Side-chain changes in a minibinder for a streptococcal FeoA-like protein

The target is a FeoA-like domain-containing protein from Streptococcus, from a family associated with ferrous iron transport. Its binding site combines a surface of beta strands with neighboring helices and loops.

Target sequence, possibly one domain of the protein: MKLQNLQVGQSYLVKDCLTQDDIRKHLAHLGLKVGEEIRIISKTKTNAIFQVKASRLALDREIIESLVLTEKSATEIINLSEAPIGSSAKVMDIYATGALRRRLMDMGLTKNTQLFLKKVAPLGDPIEITLRGYELTLRKSEAQMIGVQITSEVRK

Starting minibinder, 68 residues: NLHHLRRADRRKLQEAVDFLVQFEIDMGDITDKARLEIIMVAPMIFELYIYPEGSDDPIFYNIAPMKQ

The binder's first helix lies against the target around S42 and I49, while its third strand makes backbone hydrogen bonds with target R56 and A58. All structures and binding effects here are computed, not measured. Each round applies its changes to the current lead, the best binder so far, beginning with the starting design.

Round 1. Binder D26, in the first helix, has no steady target contact. True or false: D26I weakens predicted binding.

Result: True. The variant has no reliable placement on the target, and the original contacts do not explain why.

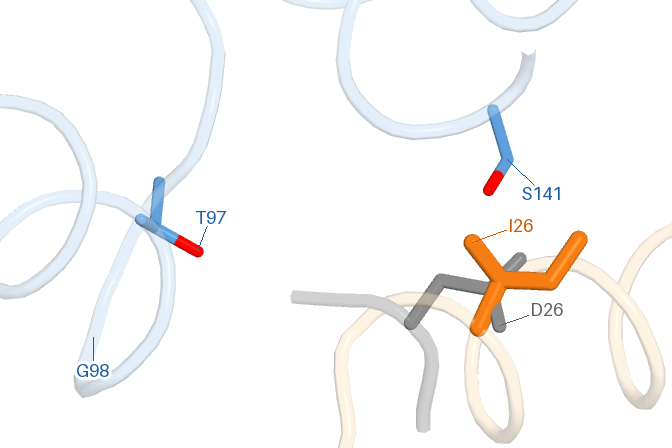
D26I near target T97, G98 and S141, with the old side chain gray, the new one orange and target residues blue. In every panel, a dashed line is a polar contact in that particular model; some don't hold up in repeat predictions, and the text doesn't count them.

Round 2. Binder loop residue P43 grazes target H26, P65 grazes target D60 and I63, and strand residue A64 pairs its backbone with target A58. True or false: the P43Y, A64F, P65H variant would outperform the current lead.

Result: False, it is predicted to underperform, with no dependable bound arrangement. Added bulk or the loss of loop-stiffening prolines could be responsible.

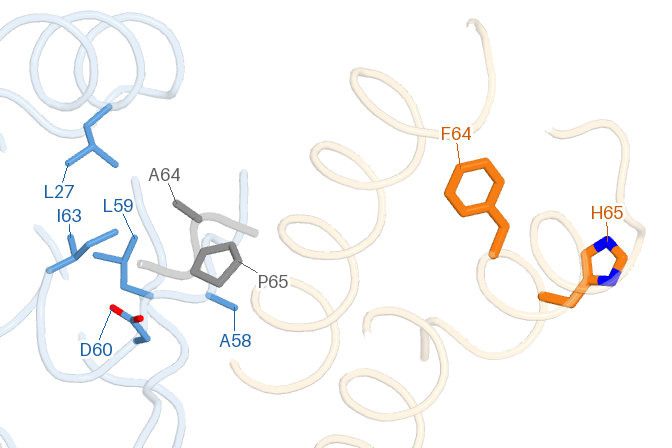
A64F and P65H overlaid on the earlier pose, by target A58, D60 and I63.

Round 3. Binder helix residue L20 rests against target I49 and A58. Verdict on L20D?

Result: Detrimental in the prediction, and the binder's position becomes uncertain. Burying a charge against these nonpolar side chains is probably costly.

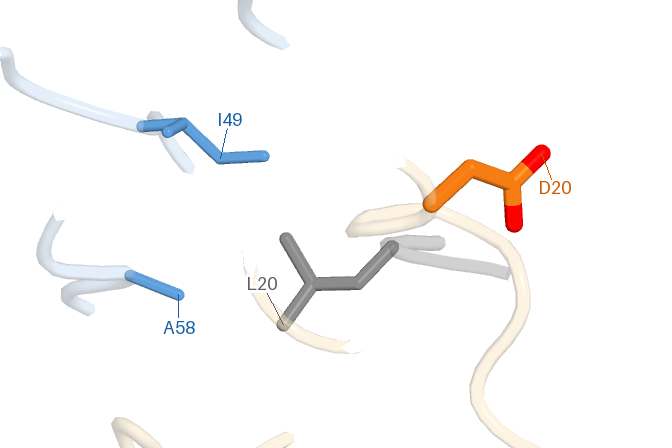
L20D beside target I49 and A58.

Round 4. Binder M27 in the helix and D29 in the following loop lack steady target contacts, while P43 skims target H26. True or false: M27Y, D29Q and P43E together make a weaker binder.

Result: True, predicted binding weakens. No convincing complex emerges, so the cause remains open.

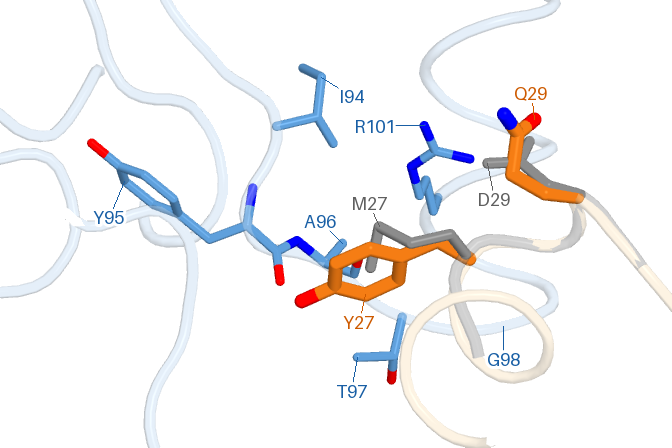
M27Y and D29Q overlaid on the earlier pose, near target T97, G98 and R101.

Round 5. Binder helix residue F19 nestles among target S42, K43, T44, N47, A48 and I49. True or false: F19W would bind better than the current lead.

Result: False, it is expected to bind worse and cannot be placed reliably. Tryptophan's larger ring may not fit where phenylalanine does.

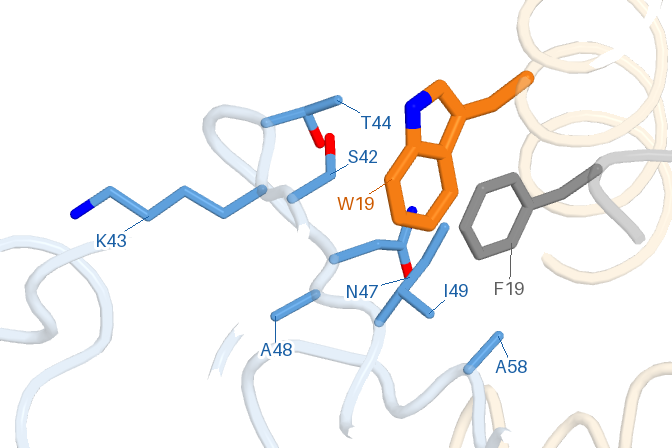
F19W among target S42, K43, T44, N47, A48 and I49.

Round 6. Binder loop residue M66 lies against target E62 and I63, with a backbone hydrogen bond to target D60. Verdict on M66K?

Result: Detrimental to modelled binding, with no well-defined complex. Despite the acidic neighbors, lysine may be a poor substitute for methionine's nonpolar packing.

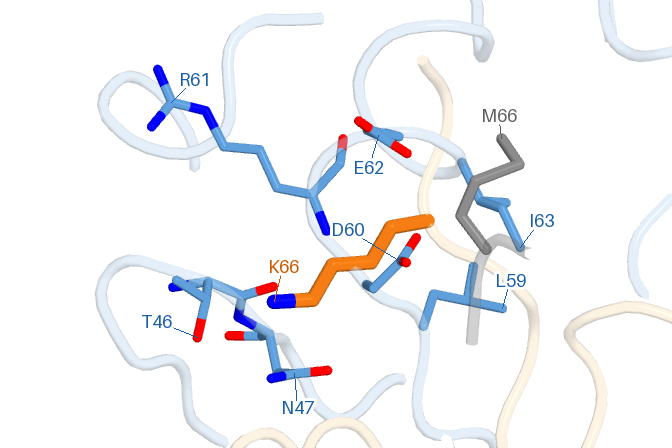
M66K overlaid on the earlier pose, by target D60, E62 and I63.

Round 7. Binder strand residue Y61 presses against target I49 and R56, whereas M27 and D29 have no steady target partners. True or false: M27Y, D29M and Y61L weaken binding.

Result: True, as computed, and the placement is unresolved. Losing the aromatic ring at 61 may matter, but that change is not tested alone. The starting design remains the current lead.

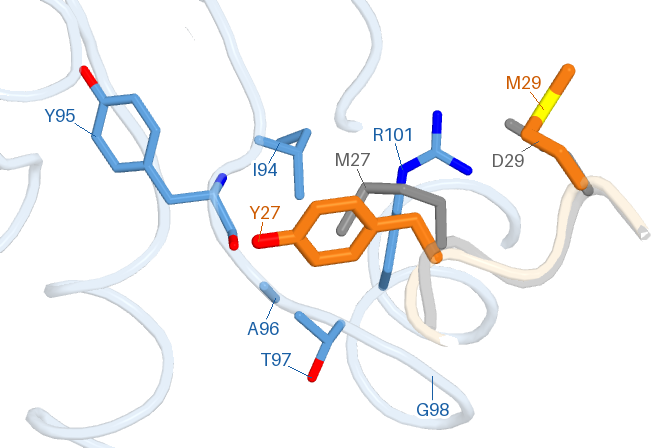
M27Y and D29M overlaid on the earlier pose, near target T97, G98 and R101.

Round 8. Binder L20 contacts target I49 and A58, D29 has no steady partner, and strand residue F60 brushes target R56. True or false: the L20I, D29E, F60P variant would outperform the current lead.

Result: True, it is predicted to outperform it, and all three changes carry forward. Binder I20 keeps leucine's partners, P60 still only brushes target R56, and E29 gains a hydrogen bond to target S141. Glutamate's longer reach may help, although the credit cannot be divided.

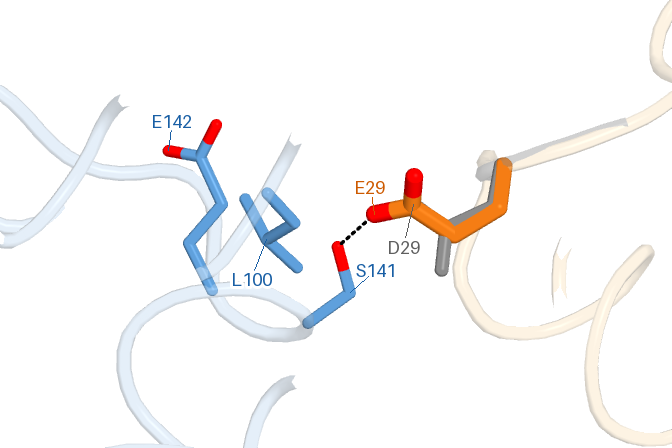
D29E near target L100, S141 and E142, with the old binder overlaid on the new pose.

Round 9. Binder I20 sits against target I49 and A58. Verdict on I20H?

Result: Strongly detrimental in the prediction, leaving no trustworthy placement. As with aspartate, a polar side chain seems ill suited to this nonpolar patch.

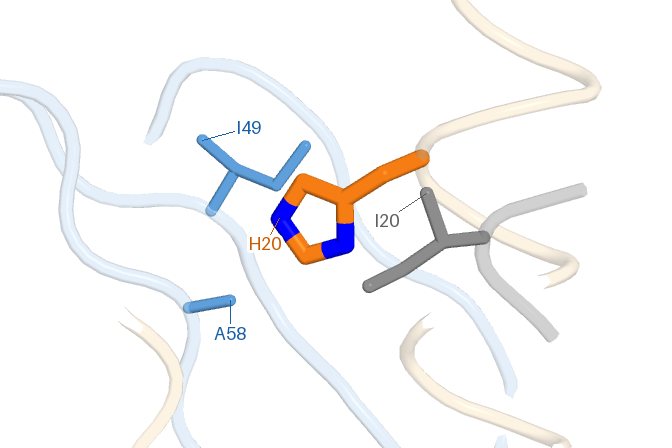
I20H beside target I49 and A58.

Round 10. Binder helix residue A16 only just reaches target N47. True or false: A16I makes a weaker binder.

Result: False, predicted binding becomes much stronger, and this is now the current lead. Binder I16 packs against target N47 and D60, and binder K67 gains a hydrogen bond to target S66. Isoleucine probably fills space that alanine leaves empty.

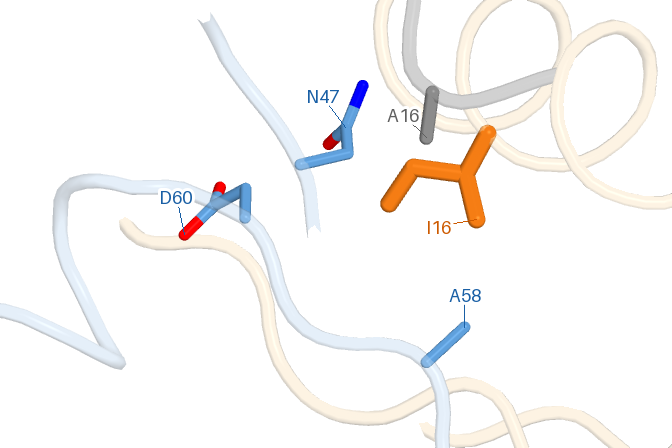
A16I with target N47, A58 and D60.

Round 11. Binder helix residue F23 covers target I41, S42, I49 and M145. True or false: F23G would outperform the current lead.

Result: False, it is expected to fall far behind. G23 makes no steady contact, and binder F19, M27 and E29 lose their respective contacts with target A48, L100 and A99. Glycine likely leaves a cavity and may loosen the helix.

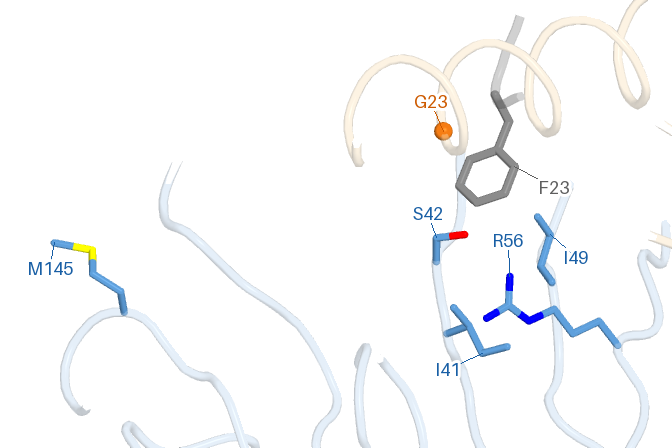
F23G with target I41, S42, I49 and M145.

Round 12. Binder loop residue P65 makes only glancing contact with target D60 and I63. Verdict on P65M?

Result: Highly beneficial to computed binding, so it joins the current lead. M65 lies against target D60, binder K12 and E15 gain hydrogen bonds to target N47, and binder M66 reaches target I23. Binder F23 loses target M145, and binder K67 loses target E62 and S66. Replacing rigid proline may let the loop settle more favorably.

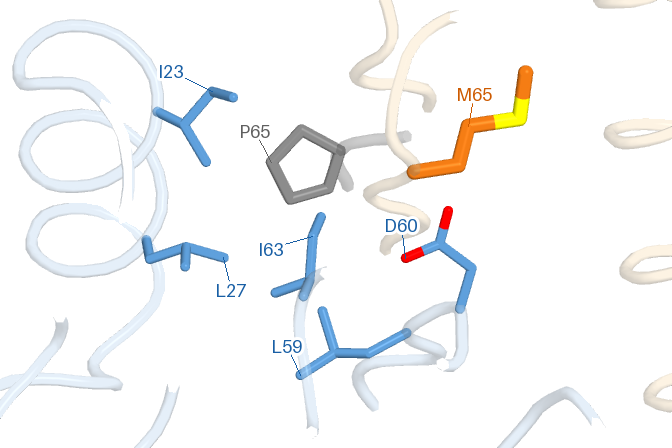
P65M near target I23, D60 and I63.

Round 13. Binder F23 contacts target I41, S42 and I49, loop residue G28 has no steady partner, and Y61 rests on target I49 and R56, hydrogen bonding to the latter. True or false: F23L, G28V and Y61E weaken binding.

Result: True, predicted binding is far weaker, and the binder shifts. L23 merely grazes target I49, V28 finds no partner, and E61 makes only a backbone hydrogen bond with target R56. Binder I20 loses target I49, and binder K12 and E15 lose target N47. Removing both aromatic rings plausibly undermines the central packing, though no change is isolated.

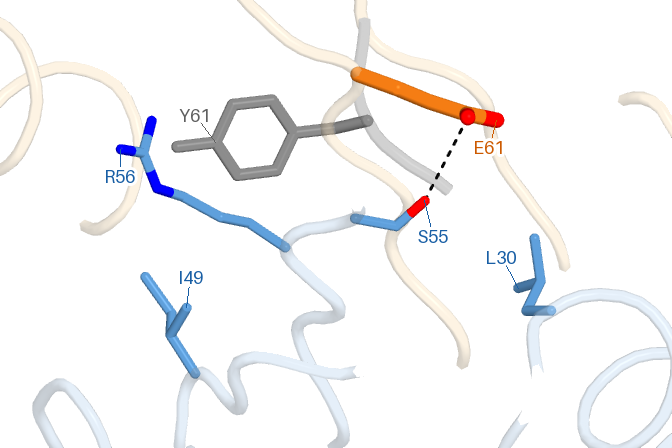
Y61E with target L30, I49, S55 and R56.

Round 14. Binder helix residue E15 hydrogen bonds to target T46 and N47, and I16 touches target N47. Binder strand residue N62 lies against target L30 and L57 and pairs its backbone with target R56 and A58. True or false: the E15Q, I16V, N62E variant would beat the current lead.

Result: False, it is modelled to underperform. E62 in the binder keeps asparagine's contacts, but Q15 disengages and V16 only skims target N47 and A58. Binder K12 trades target N47 for salt bridges with target D60 and E62, and binder F23 regains target M145. These gains may not offset the looser hold around target N47.

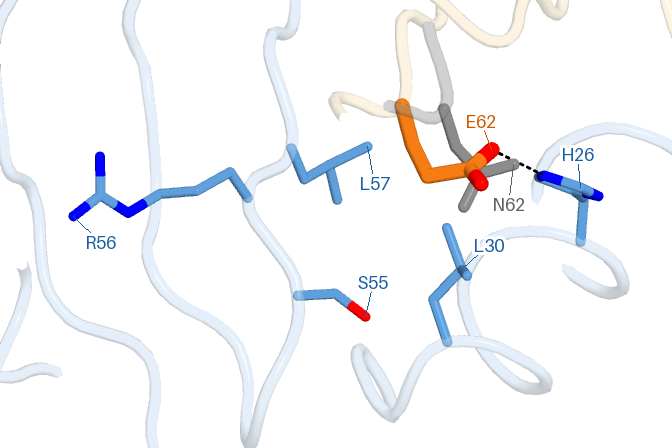
N62E with target H26, L30, R56 and L57.

Round 15. Binder helix residue K12 hydrogen bonds to target N47, M27 brushes target L100, S141 and M145, and A64 pairs its backbone with target A58 and D60. Verdict on K12H, M27V and A64D?

Result: Severely detrimental to predicted binding. H12 switches to target D60, V27 has no steady contact, and D64 meets target L59 but loses the backbone bond to target D60. Binder E15 and I16 lose target N47, and E15 also loses target T46. Placing a charge against leucine is one possible cause among several.

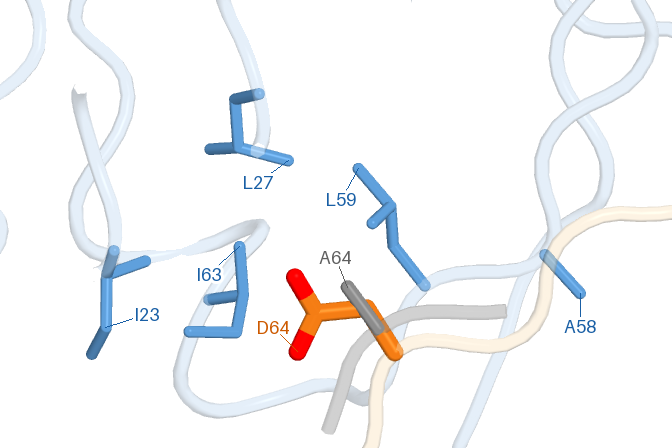
A64D among target I23, L27, A58, L59 and I63.

Round 16. Binder F19 spans target S42 to T44 and N47 to I49, helix residue E24 forms a salt bridge with target R56, and strand residue I63 grazes target L57 and A58. True or false: F19L, E24V and I63L make a weaker binder.

Result: True, computed binding weakens. L19 misses target S42 and K43, V24 loses the salt bridge, and L63 stays marginal. Binder E29 now pairs with target R56, which apparently does not make up for the losses.

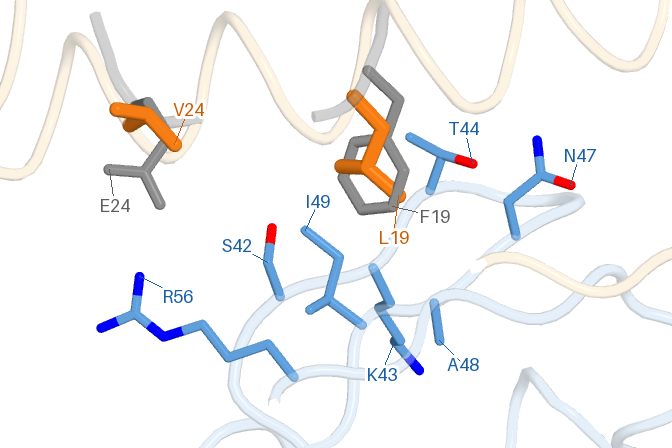
F19L and E24V with target S42, K43, I49 and R56.

Round 17. Binder F23 covers target I41, S42 and I49, and P60 skims target R56. Binder M66 contacts target I23, E62 and I63, with a backbone bond to target D60. True or false: the F23Q, P60R, M66V variant would outperform the current lead.

Result: False, it is predicted to underperform. Q23 offers only a hydrogen bond to target S42, R60 stays peripheral, and V66 no longer reaches target I23. Binder K12, E15 and F19 lose target N47, though K12 gains a salt bridge with target D60. Reduced nonpolar packing is a likely contributor.

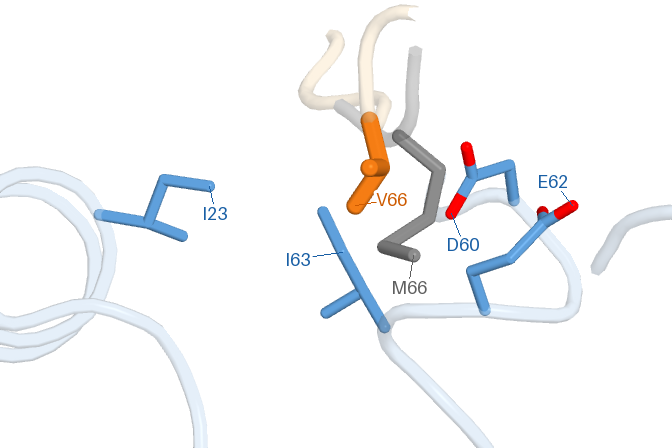
M66V with target I23, D60, E62 and I63.

The best design is the one from round 12, carrying A16I, L20I, D29E, F60P and P65M. It is predicted to bind far better than the start, with a confidently modelled interface.

Final sequence: NLHHLRRADRRKLQEIVDFIVQFEIDMGEITDKARLEIIMVAPMIFELYIYPEGSDDPIPYNIAMMKQ

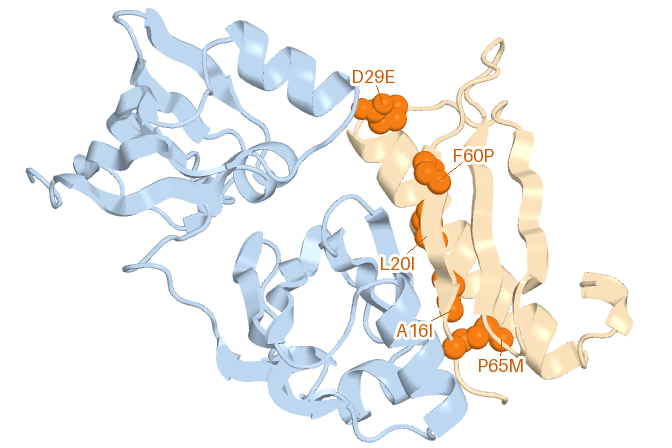
The final complex, with the target pale blue, the binder pale orange and side chains that differ from the start as orange spheres.

The predictions favor a nonpolar core around target I49, with phenylalanine at binder positions 19 and 23, isoleucine or leucine at 20, and probably tyrosine at 61. The clearest single gains come from isoleucine at 16, against target N47, and methionine at 65, against target D60. Methionine at 66 extends the packing to target I23 and I63.

Around this core, the favored design pairs the backbone of binder N62 and A64 with target R56, A58 and D60. Binder K12 and E15 hydrogen bond to target N47, E24 pairs with target R56, and E29 reaches the backbone of target A99 and L100. Support for these positions is less direct, because they change only in combinations.

The predictions argue against polar side chains at binder position 20, tryptophan at 19, loss of the ring at 23, isoleucine at 26 and lysine at 66. More tentatively, they favor keeping position 64 small and uncharged, and preserving existing packing over trading it for new salt bridges.